Nanobody substitutions against a peptidyl-prolyl cis-trans isomerase

Target, a peptidyl-prolyl cis-trans isomerase from Actinomycetota: MAASAGSTTTVDPNAPTTTAPAKPEVNIPATLPESLVITTLVEGTGEAAKVGDTISVHYVGVLSADGTEFDNSYDRGEPFSFVLGQGSVIEGWDQGLVGAQVGSRIQLDIPAELAYGAQQKGSVIGPNSPLTFVIDVMAITPA

Starting nanobody, numbered sequentially rather than by an antibody scheme: QVQLQESGGGLVQAGGSLRLSCAASGNILGYHTMGWYRQAPGKEREFVAAINYRGTPDYADSVKGRFTISRDNAKNTVYLQMNSLKPEDTAVYYCASLYMGYWGQGTQVTVSS

In silico complex, binder last:
Amino acid sequence: MAASAGSTTTVDPNAPTTTAPAKPEVNIPATLPESLVITTLVEGTGEAAKVGDTISVHYVGVLSADGTEFDNSYDRGEPFSFVLGQGSVIEGWDQGLVGAQVGSRIQLDIPAELAYGAQQKGSVIGPNSPLTFVIDVMAITPA
Amino acid sequence: QVQLQESGGGLVQAGGSLRLSCAASGNILGYHTMGWYRQAPGKEREFVAAINYRGTPDYADSVKGRFTISRDNAKNTVYLQMNSLKPEDTAVYYCASLYMGYWGQGTQVTVSS
Repeated sequence: MAASAGSTTTVDPNAPTTTAPAKPEVNIPATLPESLVITTLVEGTGEAAKVGDTISVHYVGVLSADGTEFDNSYDRGEPFSFVLGQGSVIEGWDQGLVGAQVGSRIQLDIPAELAYGAQQKGSVIGPNSPLTFVIDVMAITPA
Repeated sequence: QVQLQESGGGLVQAGGSLRLSCAASGNILGYHTMGWYRQAPGKEREFVAAINYRGTPDYADSVKGRFTISRDNAKNTVYLQMNSLKPEDTAVYYCASLYMGYWGQGTQVTVSS
């Protein structure tokens, strides 16, 4: 059962989503992902993100194996922005965020080959590690 | 767009020291974990060191106690101080964002015995 986020704040679907929602708890999948799994936890509104758009997100990333967190944007208080579909992020993000809308909260369960593959990333992410992210879409700027 | 440029590589005798610098052209250091990787000829690229936005370092076991990573956000620069260098440290050293897809061009470090 997902832990309560404790948030009673609802995002107004007609307001800009520039206010960061609270950092979510991440519920890792029961089995390690062998393919990309996209789960919409909160529906967004407006135009869907396309390849080439600049998307601004808050995120938290954990190991799918045990839930160990390796990175998040909520604690530093600033969203991360990138151009979708350009390889500036892991492939699981480039694939999984196409179609996302502002105000959505999306879980991505990402197999290692769509994450960092055989690369070690610091002391936490070992080779061939599947990853789970929860991502809040804060803004989309069309290409 | 973010670009990373390494400098400070060169030839050094075993036991010597070098300091590598990684200058960023965008505002990346304020919210990314930055790191150094290295690749020796015929080997896969391997993790060396990382530093998160708060300045907390992380090191591969092979370099602990010899290398120090640091950051200077005012100069938008990450540093790798390499002491007690060994011939097995010979490699091209790359600056990178640890979790994102930004990589530098690399700088050669050669440690002669």

All structures and binding changes here are computed predictions, not experimental observations.

1. The first design changes binder aspartate 58 to valine, with the starting nanobody as the reference. Asp58, in CDR2, lies against target Ser123 and hydrogen-bonds to both its backbone and its side chain. Computed binding goes down sharply. The model cannot place the variant reliably, but a likely cause is that valine has no side-chain oxygen to accept those bonds.

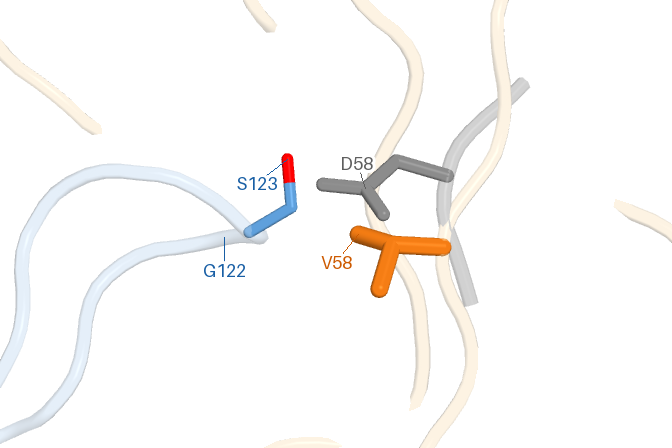
Aspartate 58 to valine, with the old side chain in gray, the new one in orange, and target Gly122 and Ser123 in blue. The close-ups each come from a single predicted structure, whose polar contacts are dashed; only those that persist from model to model count as bonds in the text.

2. Binder tyrosine 53 to glutamine alters a CDR2 residue that rests against target Arg76. The calculation disfavors the substitution, and Tyr53 stays. No dependable bound structure emerges. An aromatic ring offers arginine a broad, flat surface, which the smaller, more flexible glutamine probably cannot match.

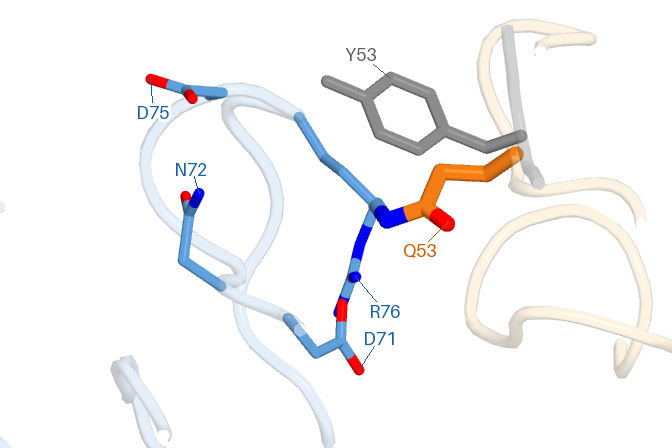
Tyrosine 53 to glutamine, with target Asp71, Asn72, Asp75 and Arg76.

3. This design takes binder aspartate 58 to phenylalanine, replacing the hydrogen-bonding partner of target Ser123. Predicted binding is greatly reduced, so the reference stands. The new contacts are uncertain. Since a small and a large hydrophobic residue fare alike here, the loss of polar bonding is a likelier explanation than size alone.

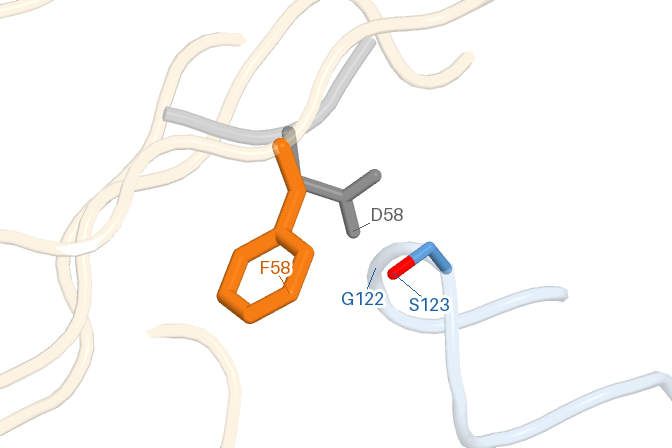
Aspartate 58 to phenylalanine, with target Gly122 and Ser123.

4. Binder tyrosine 53 to arginine exchanges the ring lying on target Arg76 for a long, positive side chain. By the model, this design is less likely to bind, and it is set aside. Its position on the target is unresolved. Repulsion from Arg76 may contribute, but neutral glutamine is also disfavored, which points to the missing ring as the shared cause.

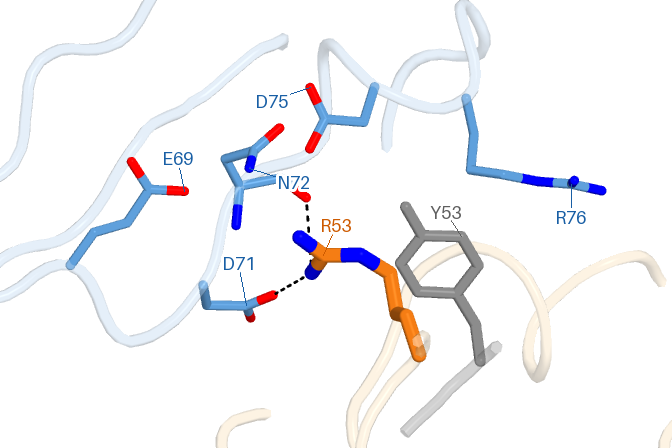
Tyrosine 53 to arginine, with target Glu69, Asp71, Asp75 and Arg76.

5. In CDR3, the substitution is tyrosine 99 to glutamate. Binder Tyr99 sits among target Phe70, Asp71, Tyr116, Lys121 and Ile125, and its backbone hydrogen-bonds to Tyr116. The change is expected to reduce affinity severely and is not kept. The model gives no trustworthy pose. Glutamate plausibly gives up the ring's packing while bringing a negative charge close to target Asp71.

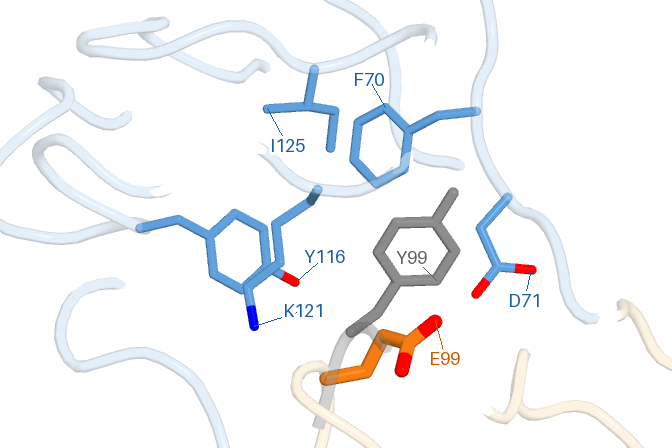
Tyrosine 99 to glutamate, with the variant overlaid on the earlier design's pose beside target Phe70, Asp71, Tyr116, Lys121 and Ile125.

6. Binder leucine 98 to glutamine changes a CDR3 residue that packs against target Lys121 and bonds to it through the binder backbone. Predicted binding is improved, and this design becomes the reference. Gln98 keeps the backbone hydrogen bond, though neither it nor binder Tyr99 now packs against Lys121. In the binder framework, the Arg45 backbone gains a hydrogen bond to target Gln119, and Phe47 meets target Gln120. A polar side chain may suit the lysine's surroundings better and let the framework settle against this loop.

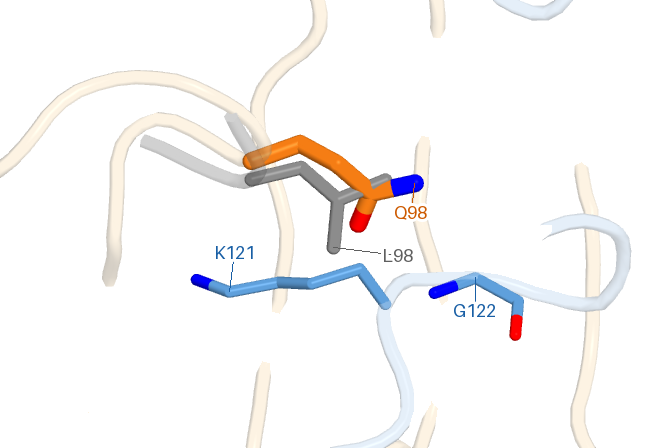
Leucine 98 to glutamine, with target Lys121 and Gly122.

7. With Gln98 in place, the design changes binder glycine 101 to asparagine. This CDR3 glycine forms a backbone-to-backbone hydrogen bond with target Ser88. Computed binding goes up greatly, and Asn101 joins the reference. The asparagine preserves that bond, packs against Ser88 and adds a hydrogen bond to the backbone of target Gly87. Elsewhere, binder Tyr37 gains contact with target Gln119. The benefit probably comes from a fuller grip on the Gly87 and Ser88 loop, perhaps helped by a less flexible CDR3.

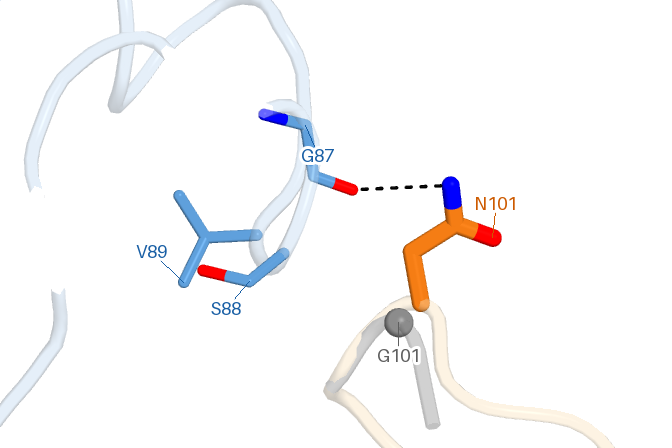
Glycine 101 to asparagine, with target Gly87, Ser88 and Val89.

8. Binder leucine 29 to tryptophan enlarges a CDR1 residue that has no consistent contact with the target. Predicted binding is essentially unchanged, and the reference keeps Leu29. Tryptophan finds no lasting partner either, so its extra surface appears to lie outside the interface.

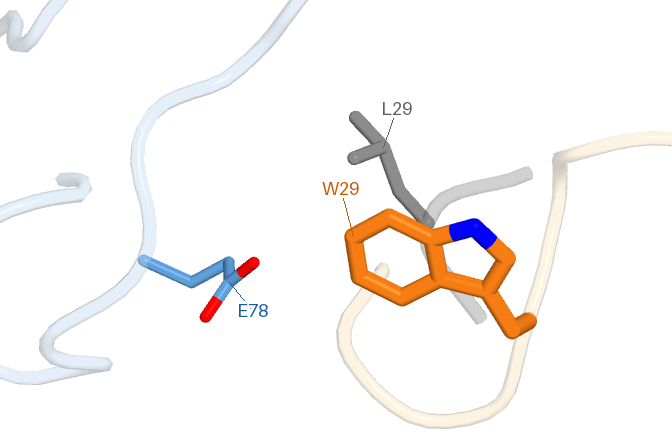
Leucine 29 to tryptophan, with the old binder overlaid on the new pose and target Glu78 shown.

9. This design takes binder tyrosine 99 to arginine. In the current reference, Tyr99 contacts target Phe70, Asp71, Tyr116 and Ile125, with its hydroxyl bonded to the Phe70 backbone and its own backbone bonded to Tyr116. The substitution is strongly disfavored by the calculation and is dropped. No reliable pose results. Arginine could in principle pair with Asp71, but neither charge replaces tyrosine here, suggesting that the site depends on the ring's shape and its hydroxyl.

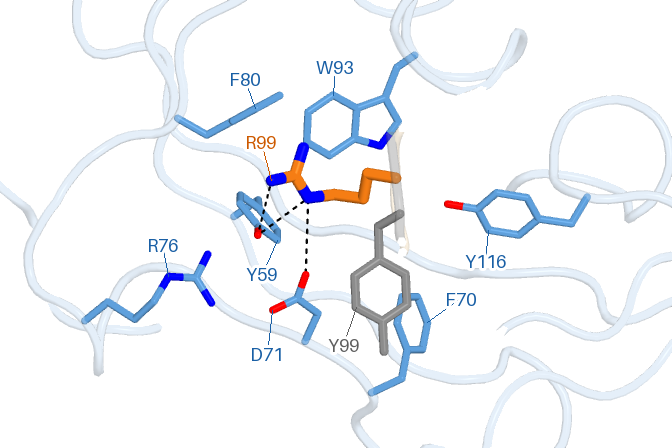
Tyrosine 99 to arginine, with target residues including Tyr59, Phe70, Asp71, Arg76 and Tyr116.

10. Binder asparagine 101 to histidine replaces the residue that bonds to the backbones of target Gly87 and Ser88 and leans on Ser88. Computed binding goes down, so Asn101 remains. Histidine keeps both hydrogen bonds but packs against target Val89 and Ile90 instead of Ser88, while binder Phe47 gains contact with target Ser123. These contacts do not clearly explain the decline, though the bulkier ring may fit the loop less comfortably.

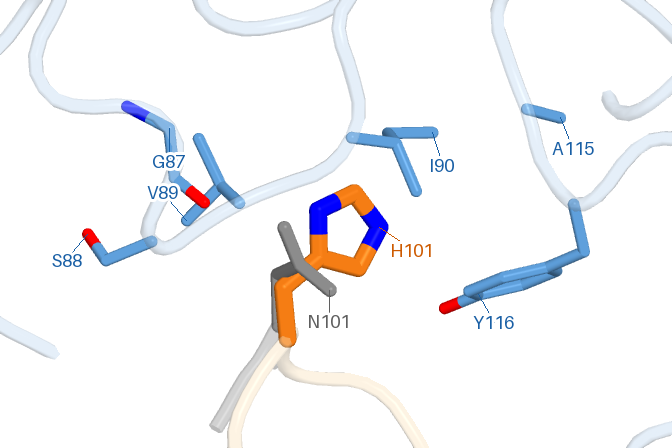
Asparagine 101 to histidine, with target residues including Gly87, Ser88, Val89 and Ile90.

11. Binder tyrosine 99 to serine puts a short hydroxyl side chain where the ring meets target Phe70, Asp71, Tyr116 and Ile125. The model makes this design far less likely to bind, and the reference holds. Serine only grazes target Tyr59, Asp71 and Tyr116. Contacts also shift along the target loop from Gln119 to Ser123, where binder Tyr37 and Ser97 gain hydrogen bonds and Phe47 gains packing, while Tyr37 and Asp58 lose packing. Serine is presumably too short to fill the site or reach the Phe70 backbone.

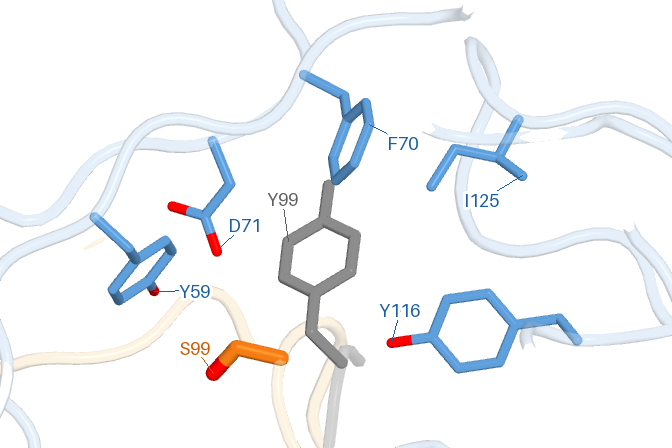
Tyrosine 99 to serine, with target Tyr59, Phe70, Asp71, Tyr116 and Ile125.

12. In CDR1, binder histidine 32 to arginine changes a residue that lies against target Phe80. Predicted binding is much reduced, and His32 is retained. The variant has no well-defined placement, so the reason is tentative. A compact ring may suit the phenylalanine surface better than a long, charged side chain does.

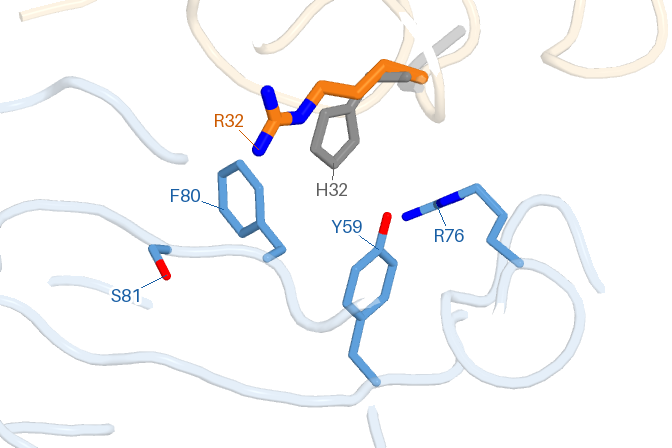
Histidine 32 to arginine, with target Tyr59, Arg76, Phe80 and Ser81.

13. The substitution here is binder glutamine 98 to tyrosine. Gln98 engages target Lys121 through a hydrogen bond from the binder backbone. A large reduction in affinity is expected, so the reference keeps glutamine. The model does not settle on a bound arrangement. Because both leucine and glutamine allow the backbone bond, the large, rigid ring may be crowding the neighboring target loop.

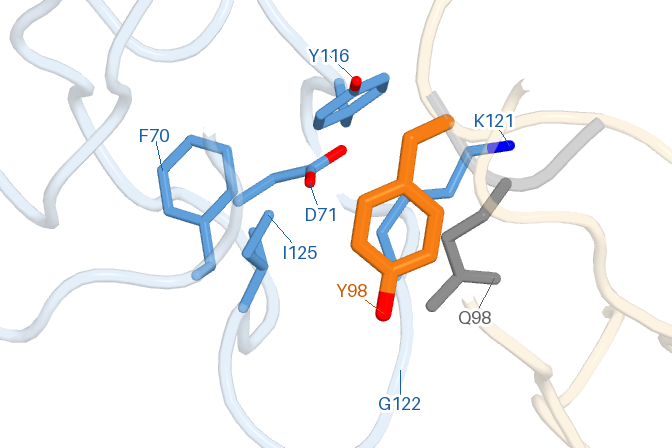
Glutamine 98 to tyrosine, with target residues including Tyr116, Lys121, Gly122 and Ile125.

14. Binder methionine 100 to phenylalanine alters a CDR3 residue that touches target Phe80 in the reference. The calculation favors this design, which becomes the new reference. Phe100 keeps the Phe80 contact and also reaches target Tyr59, Val89 and Trp93. These residues form a hydrophobic, largely aromatic pocket, which a rigid ring probably fills more completely than flexible methionine.

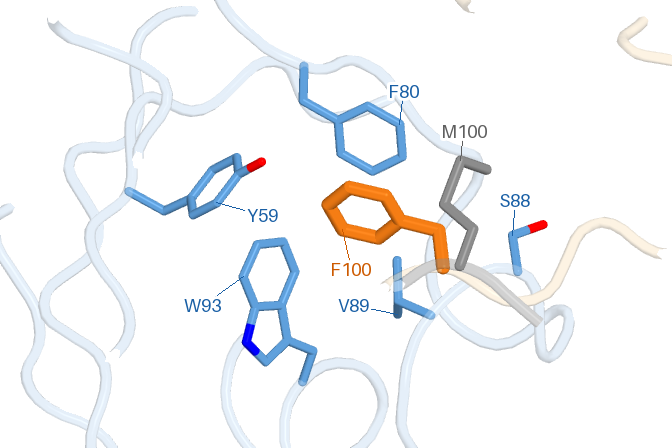
Methionine 100 to phenylalanine, with target Tyr59, Phe80, Ser88, Val89 and Trp93.

15. With Phe100 carried forward, this design changes binder tyrosine 99 to valine. Tyr99 still packs among target Phe70, Asp71, Tyr116 and Ile125 and hydrogen-bonds to Phe70 and Tyr116. Computed binding goes down steeply, and tyrosine stays. Valine contacts target Tyr59 and Phe80 instead. The contacts from target Gln119 to Ser123 rearrange much as they do with serine, and binder Gln98 also loses its bond to Lys121. Hydrophobic character alone seems insufficient without tyrosine's reach and hydroxyl.

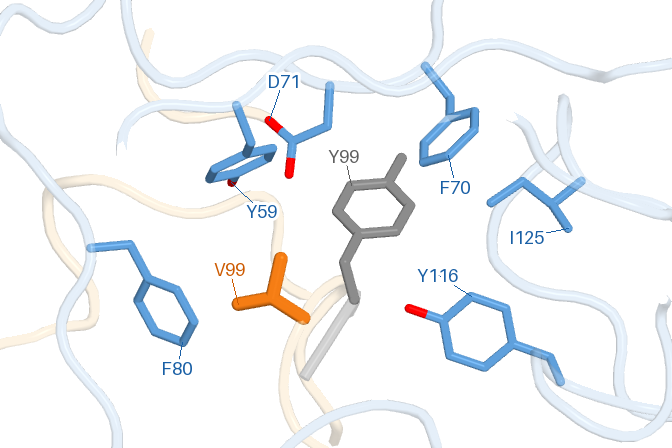
Tyrosine 99 to valine, with target Tyr59, Phe70, Asp71, Phe80, Tyr116 and Ile125.

The best design overall is design 14, which combines leucine 98 to glutamine, methionine 100 to phenylalanine and glycine 101 to asparagine. Its predicted binding is greatly improved over the starting nanobody, and its interface is modelled with confidence.

Final sequence: QVQLQESGGGLVQAGGSLRLSCAASGNILGYHTMGWYRQAPGKEREFVAAINYRGTPDYADSVKGRFTISRDNAKNTVYLQMNSLKPEDTAVYYCASQYFNYWGQGTQVTVSS

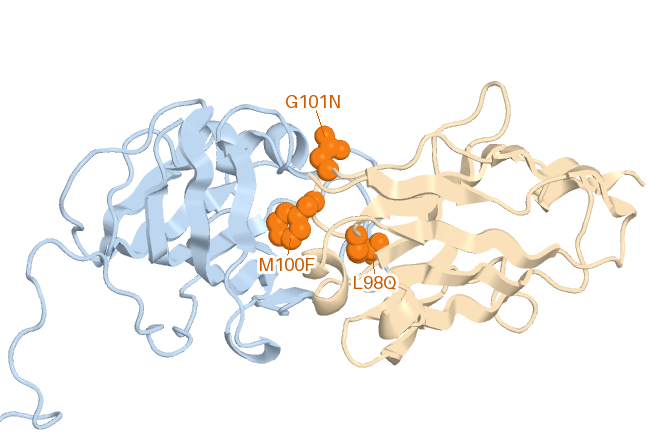
The whole final complex, with the target in pale blue, the binder in pale orange and the side chains that differ from the start as orange spheres.

The predictions favor an interface centered on binder positions 98 to 101. Position 99 calls for tyrosine, which packs among target Phe70, Asp71, Tyr116 and Ile125 and bonds to the Phe70 backbone. Position 100 prefers an aromatic ring for the pocket of target Tyr59, Phe80, Val89 and Trp93. Neutral amides do best on either side, with Gln98 beside target Lys121 and Asn101 bonding to target Gly87 and Ser88.

Around this core, the model favors keeping binder Asp58 for its hydrogen bonds to target Ser123, binder Tyr53 against target Arg76, and binder His32 against target Phe80. The predictions argue against charged or small residues at binder position 99, hydrophobic residues at 58, tyrosine at 98, histidine at 101, glutamine or arginine at 53, and arginine at 32. Added bulk at position 29, which makes no steady contact, brings no predicted benefit.